User: The target is a copper metal chaperone from Caenispirillum salinarum.

Target sequence: MTTLRTLTAAGLMLAAGLTSTAALAAGSEEKKMEPAASVGAVEVHQPWARASAGMARNGGAFMVLKNTGAEDRAVVSAASDVAKTVELHTHIKEGDVMKMREVEKIEVPANGATRLEPGSYHVMLMGLHAPLEEGQVFNITLTLDNGETASVATPVKGVGAMSAGGGHGMGNMKH

Starting minibinder: EISYKFTAIKIDGKYYVEDANGNRYELSRPSEDNNFYVEEDEKGDILVWVYDPEKKEFVKAVKIPKQ

Here is the predicted structure of the unmutated complex.
């Protein structure tokens, strides 16, 4: 959470107690984790991609973007040698039909974080040159709105994975 | 409620997506005309999205139950 600008909340009550992020789903406690890569002040945490089910020419990759700087940033493009084209996507519902569509950018607010996760923002790898296999590691190059760029080593997890740390194909999720 | 435009069928251990005209496309065999994104949900069901090149978007097309 929390940015300096939300002192108001912090103060109080806090009640609310918050700390950042992520709601970190895991517990309420924010842990210091080493990023897998950094693009300027934007840290990339827990990058991962799903294995191809042996079936598709497209893949999905995910990560948590944490902006440690004081200025808002956005990822405006991505690229990778494993695919013909890499796009930034989100989910949309039109009527009863679920769709995924490209977005121009994924914003990462100053002192904040944005999660790219199944069902939400993600990196779409279109036209894979070969299936992605569990255990493989490949690079995704991210470019920010200010031109900064860096390569992110991205491990491939099992087909049912829902996070970098362990696939829970089951169960779980509600939402 | 989600609407699915295709159906899934399993023949001899291989999965296919079948359109309304009965054309079948093997999910594990690439071709110029079958452009899929495949994922597995929390229950282990396989979700297949089909690319619509005219609208430049993927549409959630079929779910293959784990069972």
């Amino acid at each position: 959470m929390t940015t300096l600008r939300t002192l108001t909340a912090a103060g109080l009550m806090l009640a609310a107690g918050l700390t950042s992020t992520a709601a970190l789903a895991a517990g309420s406690e924010e842990k210091k984790m080493e990023p897998a890569a950094s693009v300027g002040a934007v840290e990339v945490h827990q990058p991962w991609a799903r294995a191809s089910a042996g079936m598709a020419r497209n893949g999905g990759a995910f990560m948590v973007l944490k902006n440690t700087g004081a200025e808002d940033r956005a990822v405006v493009s991505a690229a990778s040698d494993v695919a013909k084209t890499v796009e930034l996507h989100t989910h949309i519902k039109e009527g009863d039909v679920m769709k995924m569509r490209e977005v121009e950018k994924i914003e990462v607010p100053a002192n904040g974080a944005t999660r790219l996760e199944p069902g939400s923002y993600h990196v779409m790898l279109m036209g894979l040159h070969a299936p992605l296999e569990e255990g493989q590691v490949f690079n995704i190059t991210l470019t920010l709105d200010n031109g900064e760029t860096a390569s992110v080593a991205t491990p491939v997890k099992g087909v049912g994975a829902m996070s970098a740390g362990g696939g829970h194909g089951m169960g779980n999720m509600k939402h | 409620e989600i609407s699915y435009k295709f159906t899934a069928i399993k023949i001899d251990g291989k999965y296919y997506v079948e359109d309304a005209n009965g054309n079948r496309y093997e999910l594990s065999r690439p071709s110029e005309d079958n452009n899929f994104y495949v994922e597995e949900d929390e229950k282990g069901d396989i979700l297949v999205w089909v690319y619509d090149p005219e609208k430049k978007e993927f549409v959630k097309a079929v779910k293959i139950p784990k069972q």

All structures and binding outcomes here are computed, not measured.

The first design changes the binder's lysine 43 to arginine, glutamate 57 to arginine and phenylalanine 58 to isoleucine. Lys43 has no stable contact, Glu57 salt-bridges to target Lys99 and Arg101, and Phe58 rests on target Asn58, His89, Met100, Met124 and Met126. What happens?

Model: Predicted affinity falls, and no reliable pose emerges. Arginine probably repels the basic pair, while isoleucine may underfill the ring's site. The start remains the working design.

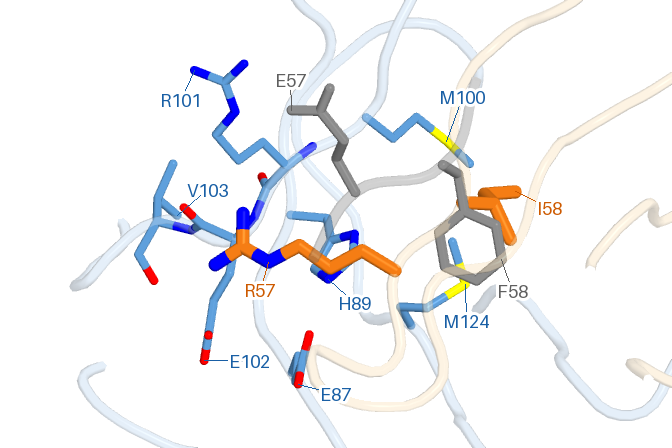
Binder replacements Ile58 and Arg57 overlaid near target Met100 and Arg101, with old side chains gray, new ones orange and target residues blue. Only one of the repeated predictions is pictured each time, with dashes for its possible hydrogen bonds; the text counts only contacts that most of the models share.

User: What about serine 28 to isoleucine, phenylalanine 36 to tryptophan and glutamate 39 to histidine? Ser28 grazes target Gly54 and Met55, Phe36's backbone hydrogen-bonds to target Asn58, and Glu39 salt-bridges to target Arg50.

Model: The calculation disfavors this design and cannot place it confidently. Losing the charge opposite Arg50 may contribute.

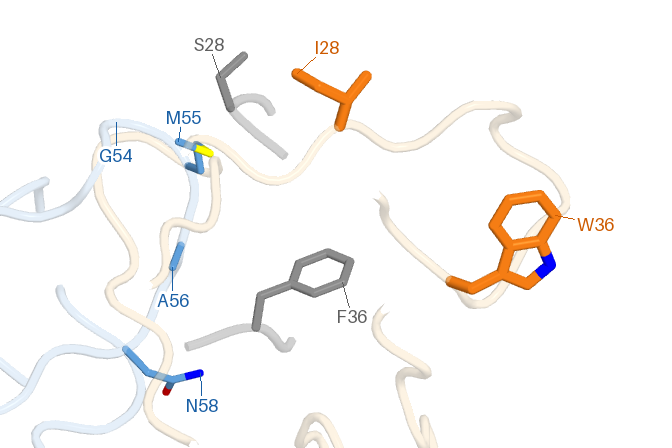
Binder Trp36 and Ile28 overlaid near target Met55 and Asn58.

User: And glutamate 1 to aspartate, leucine 27 to tyrosine and tryptophan 49 to phenylalanine? Glu1 brushes target Lys93 and Asp96, Leu27 meets target Met55, and Trp49 covers target His91, Met98, Lys99 and Met100.

Model: This is predicted to bind far better and becomes the working design. Phe49 keeps Met98 and Met100, while Asp1 and Tyr27 make no lasting contact. The binder shifts, bringing its Tyr4 onto target Ala53 and Val159. The smaller ring may allow better seating, though its effect is not isolated.

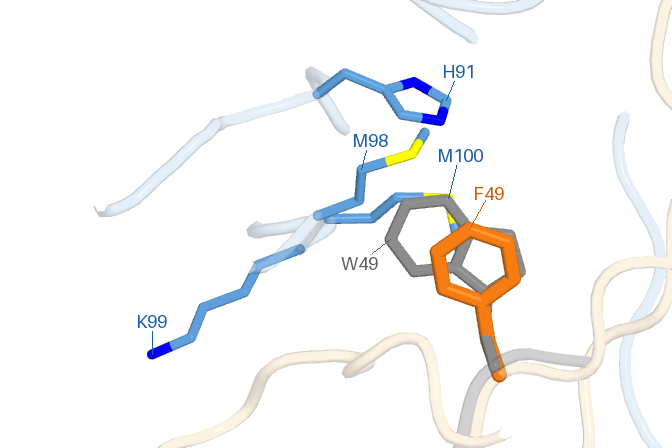
Binder Phe49 beside target Met98 and Met100.

User: What does glutamate 57 to leucine do alone? Glu57 still pairs with target Lys99 and Arg101.

Model: Predicted affinity drops. Leucine touches both residues but cannot form salt bridges, which likely explains the loss. The binder also moves, pulling its Tyr4 off target Ala53 and Val159.

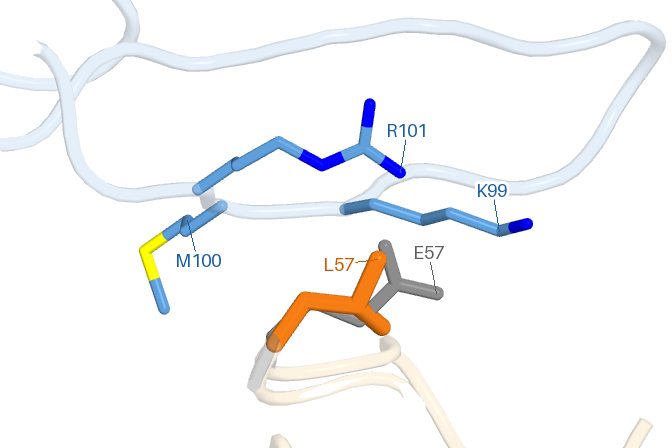
Binder Leu57 beside target Lys99 and Arg101.

User: How about phenylalanine 49 to tryptophan, phenylalanine 58 to leucine and lysine 60 to leucine? Phe49 lies on target Met98 and Met100, Phe58 fills its methionine-rich site, and Lys60 pairs backbones with target Met98.

Model: The calculation strongly disfavors them. Trp49 regains its earlier contacts and Leu60 keeps the backbone bond, but Leu58 loses target Asn58, His89 and Met126. A broad ring probably suits that site better, though restoring tryptophan may also cost something.

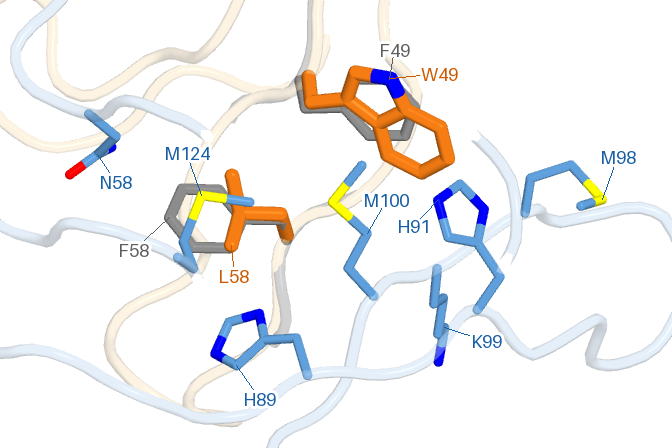
Binder Leu58 and Trp49 near target His89, His91 and Met100.

User: Next come phenylalanine 36 to leucine, glutamate 40 to glutamine and glutamate 57 to aspartate. Phe36 now lies against target Met55 and Ala56, Glu40 touches target Gly160, and Glu57 holds the basic pair.

Model: The design is predicted to bind worse. Leu36 loses that packing, and Gln40 touches target Val159 instead. Asp57 retains both salt bridges but sits near the like-charged target Glu94. Lost packing and repulsion could both matter.

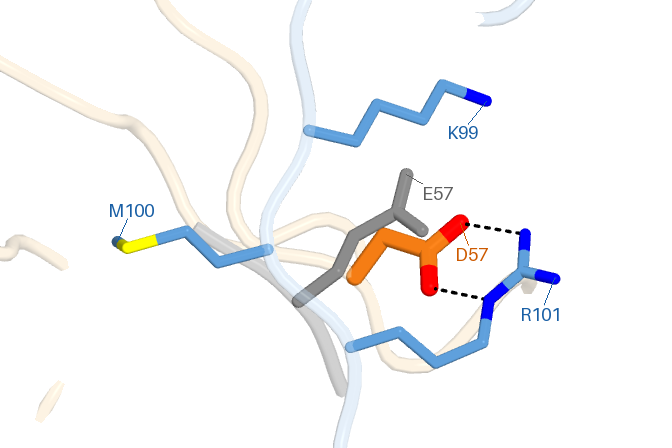
Binder Asp57 beside target Lys99 and Arg101.

User: What of glutamate 39 to tyrosine, phenylalanine 49 to alanine and tyrosine 51 to lysine? The old residues touch target Arg50, the Met98 and Met100 pair, and Met126, respectively.

Model: Predicted affinity falls sharply, with no dependable pose. Methionines offer flexible, greasy surfaces to aromatic rings, so removing two rings plausibly undermines the interface.

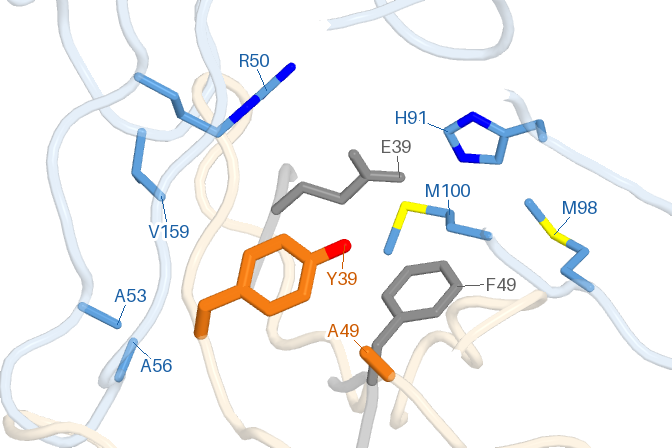
Binder Tyr39 and Ala49 overlaid near target Arg50, Met98 and Met100.

User: And asparagine 34 to threonine, asparagine 35 to glutamine and glutamate 40 to tyrosine? Asn34 skims target Met55 and Arg57, Asn35 hydrogen-bonds to target Asn58, and Glu40 meets target Gly160.

Model: Predicted affinity is essentially unchanged, so the working design stays. Tyr40 adds packing on target Arg50, but Thr34 and Gln35 make little contact, and binder Tyr37 loses its hydrogen bond to Arg50 as the pose shifts. Gains and losses may cancel.

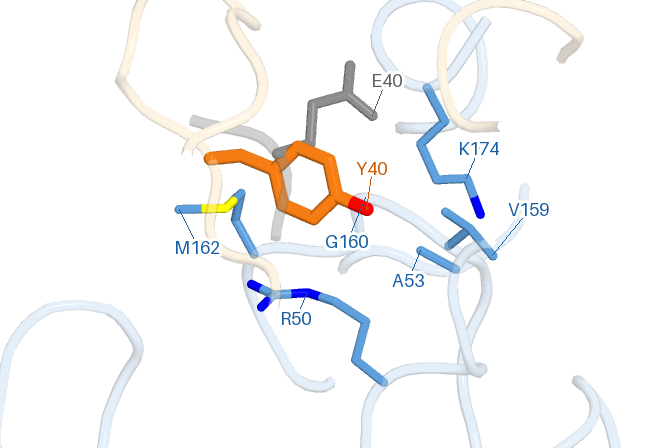
Binder Tyr40 beside target Arg50 and Gly160.

User: What about just glutamate 40 to phenylalanine, at that same Gly160 contact?

Model: The calculation favors it, making this the working design. Phe40 spreads across target Arg50, Val159, Gly160 and Met162, probably burying nonpolar surface that glutamate covers poorly. Binder Glu39 also gains a hydrogen bond to the backbone of target Gly119.

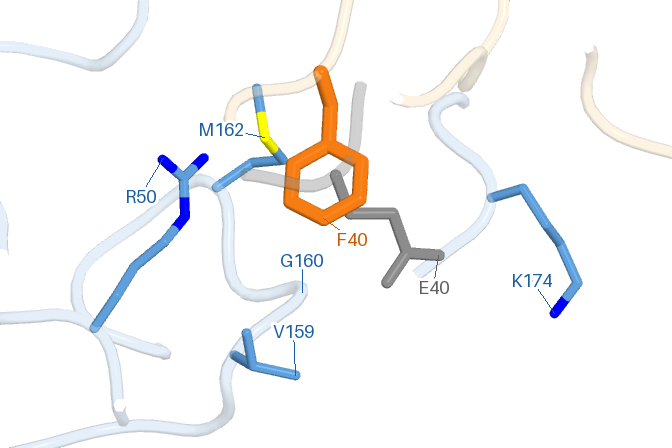
Binder Phe40 among target Arg50, Val159, Gly160 and Met162.

User: Now aspartate 1 to glutamate, arginine 29 to tyrosine and serine 31 to valine, all loop residues without stable target contacts?

Model: The calculation sees no real difference, and none is kept. The new side chains also fail to engage the target, which likely explains the indifference.

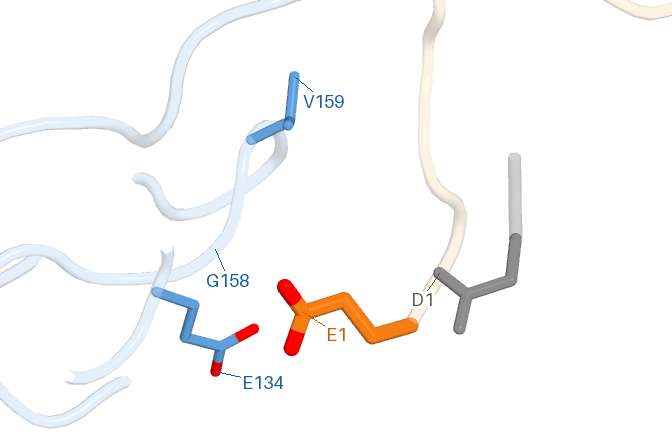
Binder position 1, aspartate overlaid with glutamate, with target Glu134 and Val159.

User: How do valine 38 to isoleucine, glutamate 39 to glutamine and lysine 66 to phenylalanine fare? Val38 sits on target Ala53, Glu39 engages target Arg50, Pro118 and Gly119, and Lys66 has no regular partner.

Model: They are predicted to bind much worse, and the pose is uncertain. Glutamine gives up the salt bridge to Arg50, and isoleucine may crowd Ala53; either could be responsible.

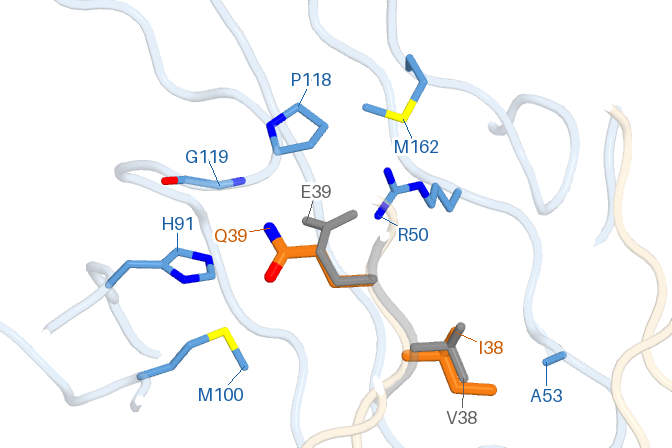
Binder Gln39 and Ile38 near target Arg50 and Ala53.

User: What about aspartate 1 to glutamate, tyrosine 27 to leucine and glutamate 54 to aspartate? None of these loop residues steadily touches the target.

Model: Predicted affinity rises, and all three enter the working design, returning positions 1 and 27 to their starting residues. Binder Tyr4 gains a backbone hydrogen bond with target Gly54, but the replacements make no lasting contacts themselves, so the cause is unclear.

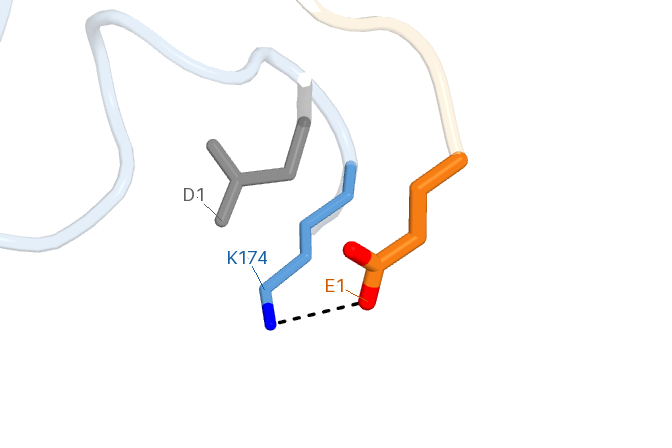
Binder position 1, aspartate overlaid with glutamate, with target Lys174.

User: And glutamate 1 to glutamine, valine 38 to leucine and tyrosine 51 to valine? Glu1 has no steady partner, Val38 touches target Ala53, and Tyr51 touches target Met126.

Model: This design is heavily disfavored by the calculation. Leu38 keeps Ala53 and adds a backbone hydrogen bond to target Arg50, but Val51 loses Met126. The pose shifts, breaking binder Tyr4's backbone bond. Extra bulk at 38 or the missing ring at 51 may be to blame.

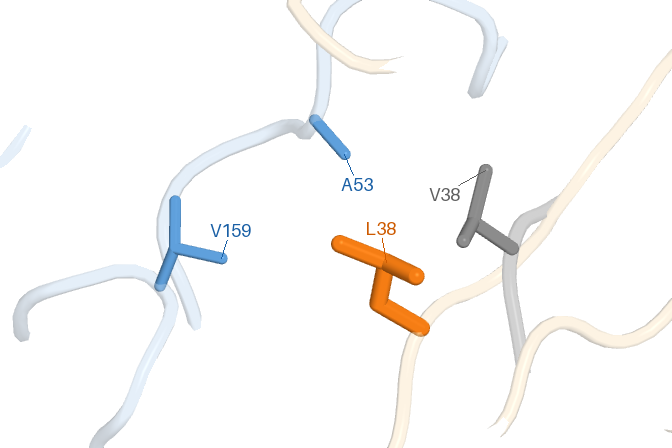
Binder Leu38 near target Ala53 and Val159.

User: What about lysine 5 to glutamate, glutamate 39 to aspartate and lysine 60 to glutamate? Lys5 touches target Gly54, Glu39 pairs with target Arg50, and Lys60 bonds to target Met98's backbone.

Model: Predicted affinity holds level, leaving the working design as it is. All three interactions survive, and Asp39 adds a hydrogen bond to target His91. Position 39 seems to need negative charge more than a particular length.

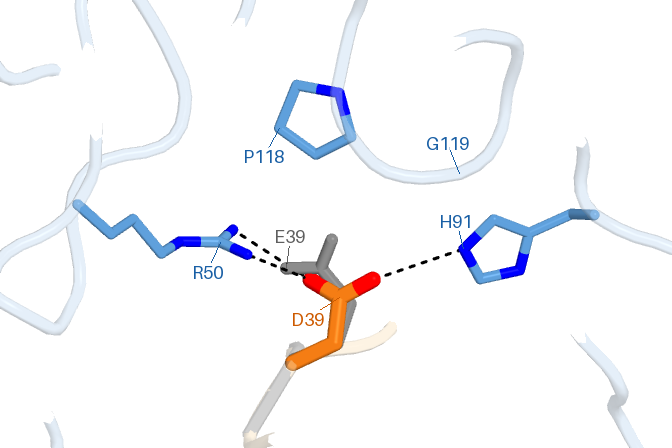
Binder Asp39 beside target Arg50 and His91.

User: Then tyrosine 4 to serine, phenylalanine 36 to leucine and valine 59 to tryptophan? Tyr4 contacts target Gly54 and Val159, Phe36 covers target Met55 and Ala56, and Val59 meets target Lys99.

Model: Predicted affinity drops steeply. Although Trp59 adds target Val97, Ser4 loses the Gly54 bond and Leu36 loses Met55. As with the earlier Leu36, binder Asn35 stops hydrogen-bonding to target Asn58, suggesting that the ring helps position this loop.

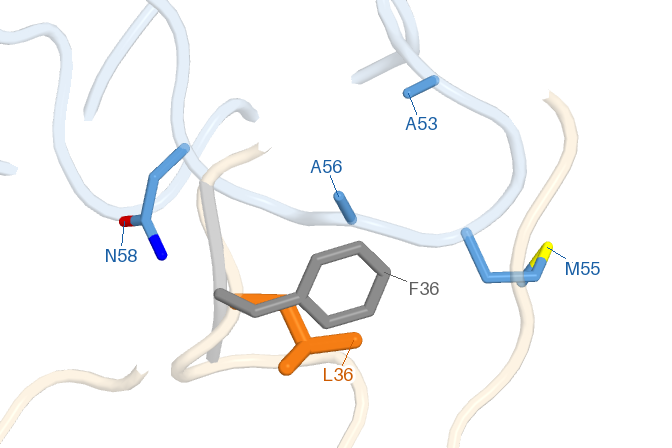
Binder Leu36 near target Met55, Ala56 and Asn58.

User: How about lysine 5 to aspartate, lysine 43 to asparagine and lysine 60 to phenylalanine? Lys5 and Lys60 touch target Gly54 and Met98, respectively, while Lys43 lacks a partner.

Model: The design is predicted to bind about as well and is not adopted. Both contacts persist. Position 60 probably works mainly through its backbone, which would explain its tolerance of such different side chains.

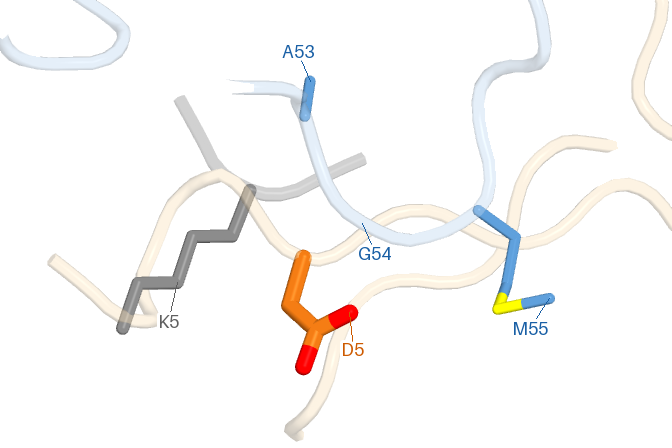
Binder Asp5 beside target Gly54.

User: And isoleucine 2 to threonine, which by now has no stable target contact?

Model: The calculation finds little change, so Ile2 stays. Threonine also makes no steady contact, and binder Tyr4's bond to target Gly54 disappears without evident cost.

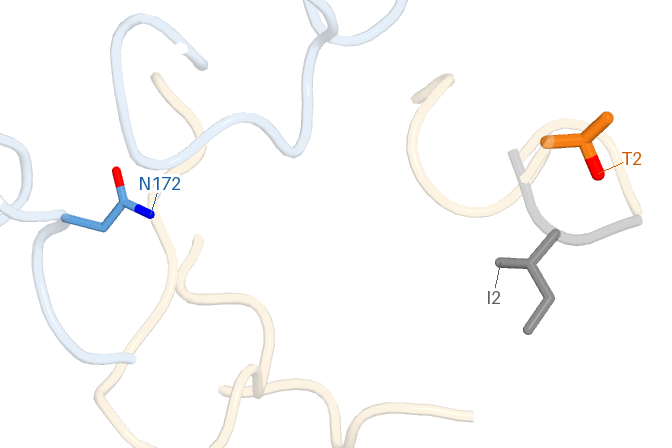
Binder Thr2 with target Asn172.

User: Which design is best overall, and what does this target want?

Model: The working design with Phe40, Phe49 and Asp54 is best, predicted to bind far better than the start, with a confidently modelled interface.

Final sequence: EISYKFTAIKIDGKYYVEDANGNRYELSRPSEDNNFYVEFDEKGDILVFVYDPDKKEFVKAVKIPKQ

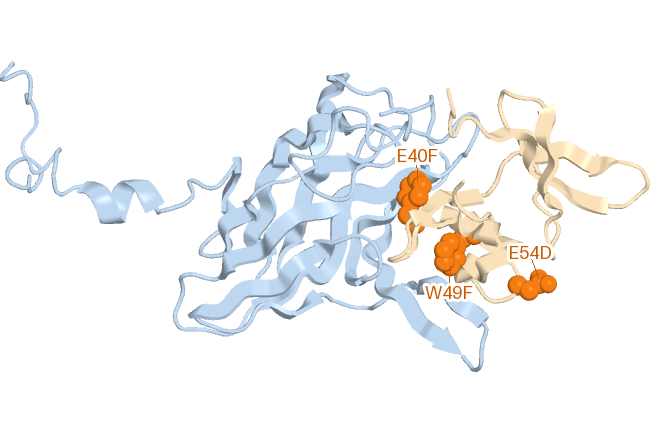
The final complex, with the target pale blue, the binder pale orange and side chains differing from the start as orange spheres.

The predictions favor aromatic rings against the target's methionines: binder Phe49 on Met98 and Met100, Phe58 and Tyr51 toward Met126, Phe36 on Met55, and Phe40 by Val159 and Met162. Binder Tyr37 is also central, though never replaced.

They also favor an acid at binder position 39 facing target Arg50, glutamate at 57 facing target Lys99 and Arg101, and a compact valine at 38. Binder positions 2, 5 and 60 appear tolerant.

Avoid removing those acidic charges, trading the rings for smaller or aliphatic side chains, or enlarging position 38. Only the gain from Phe40 and the cost of losing Glu57 rest on single replacements; the other preferences are inferred from combinations.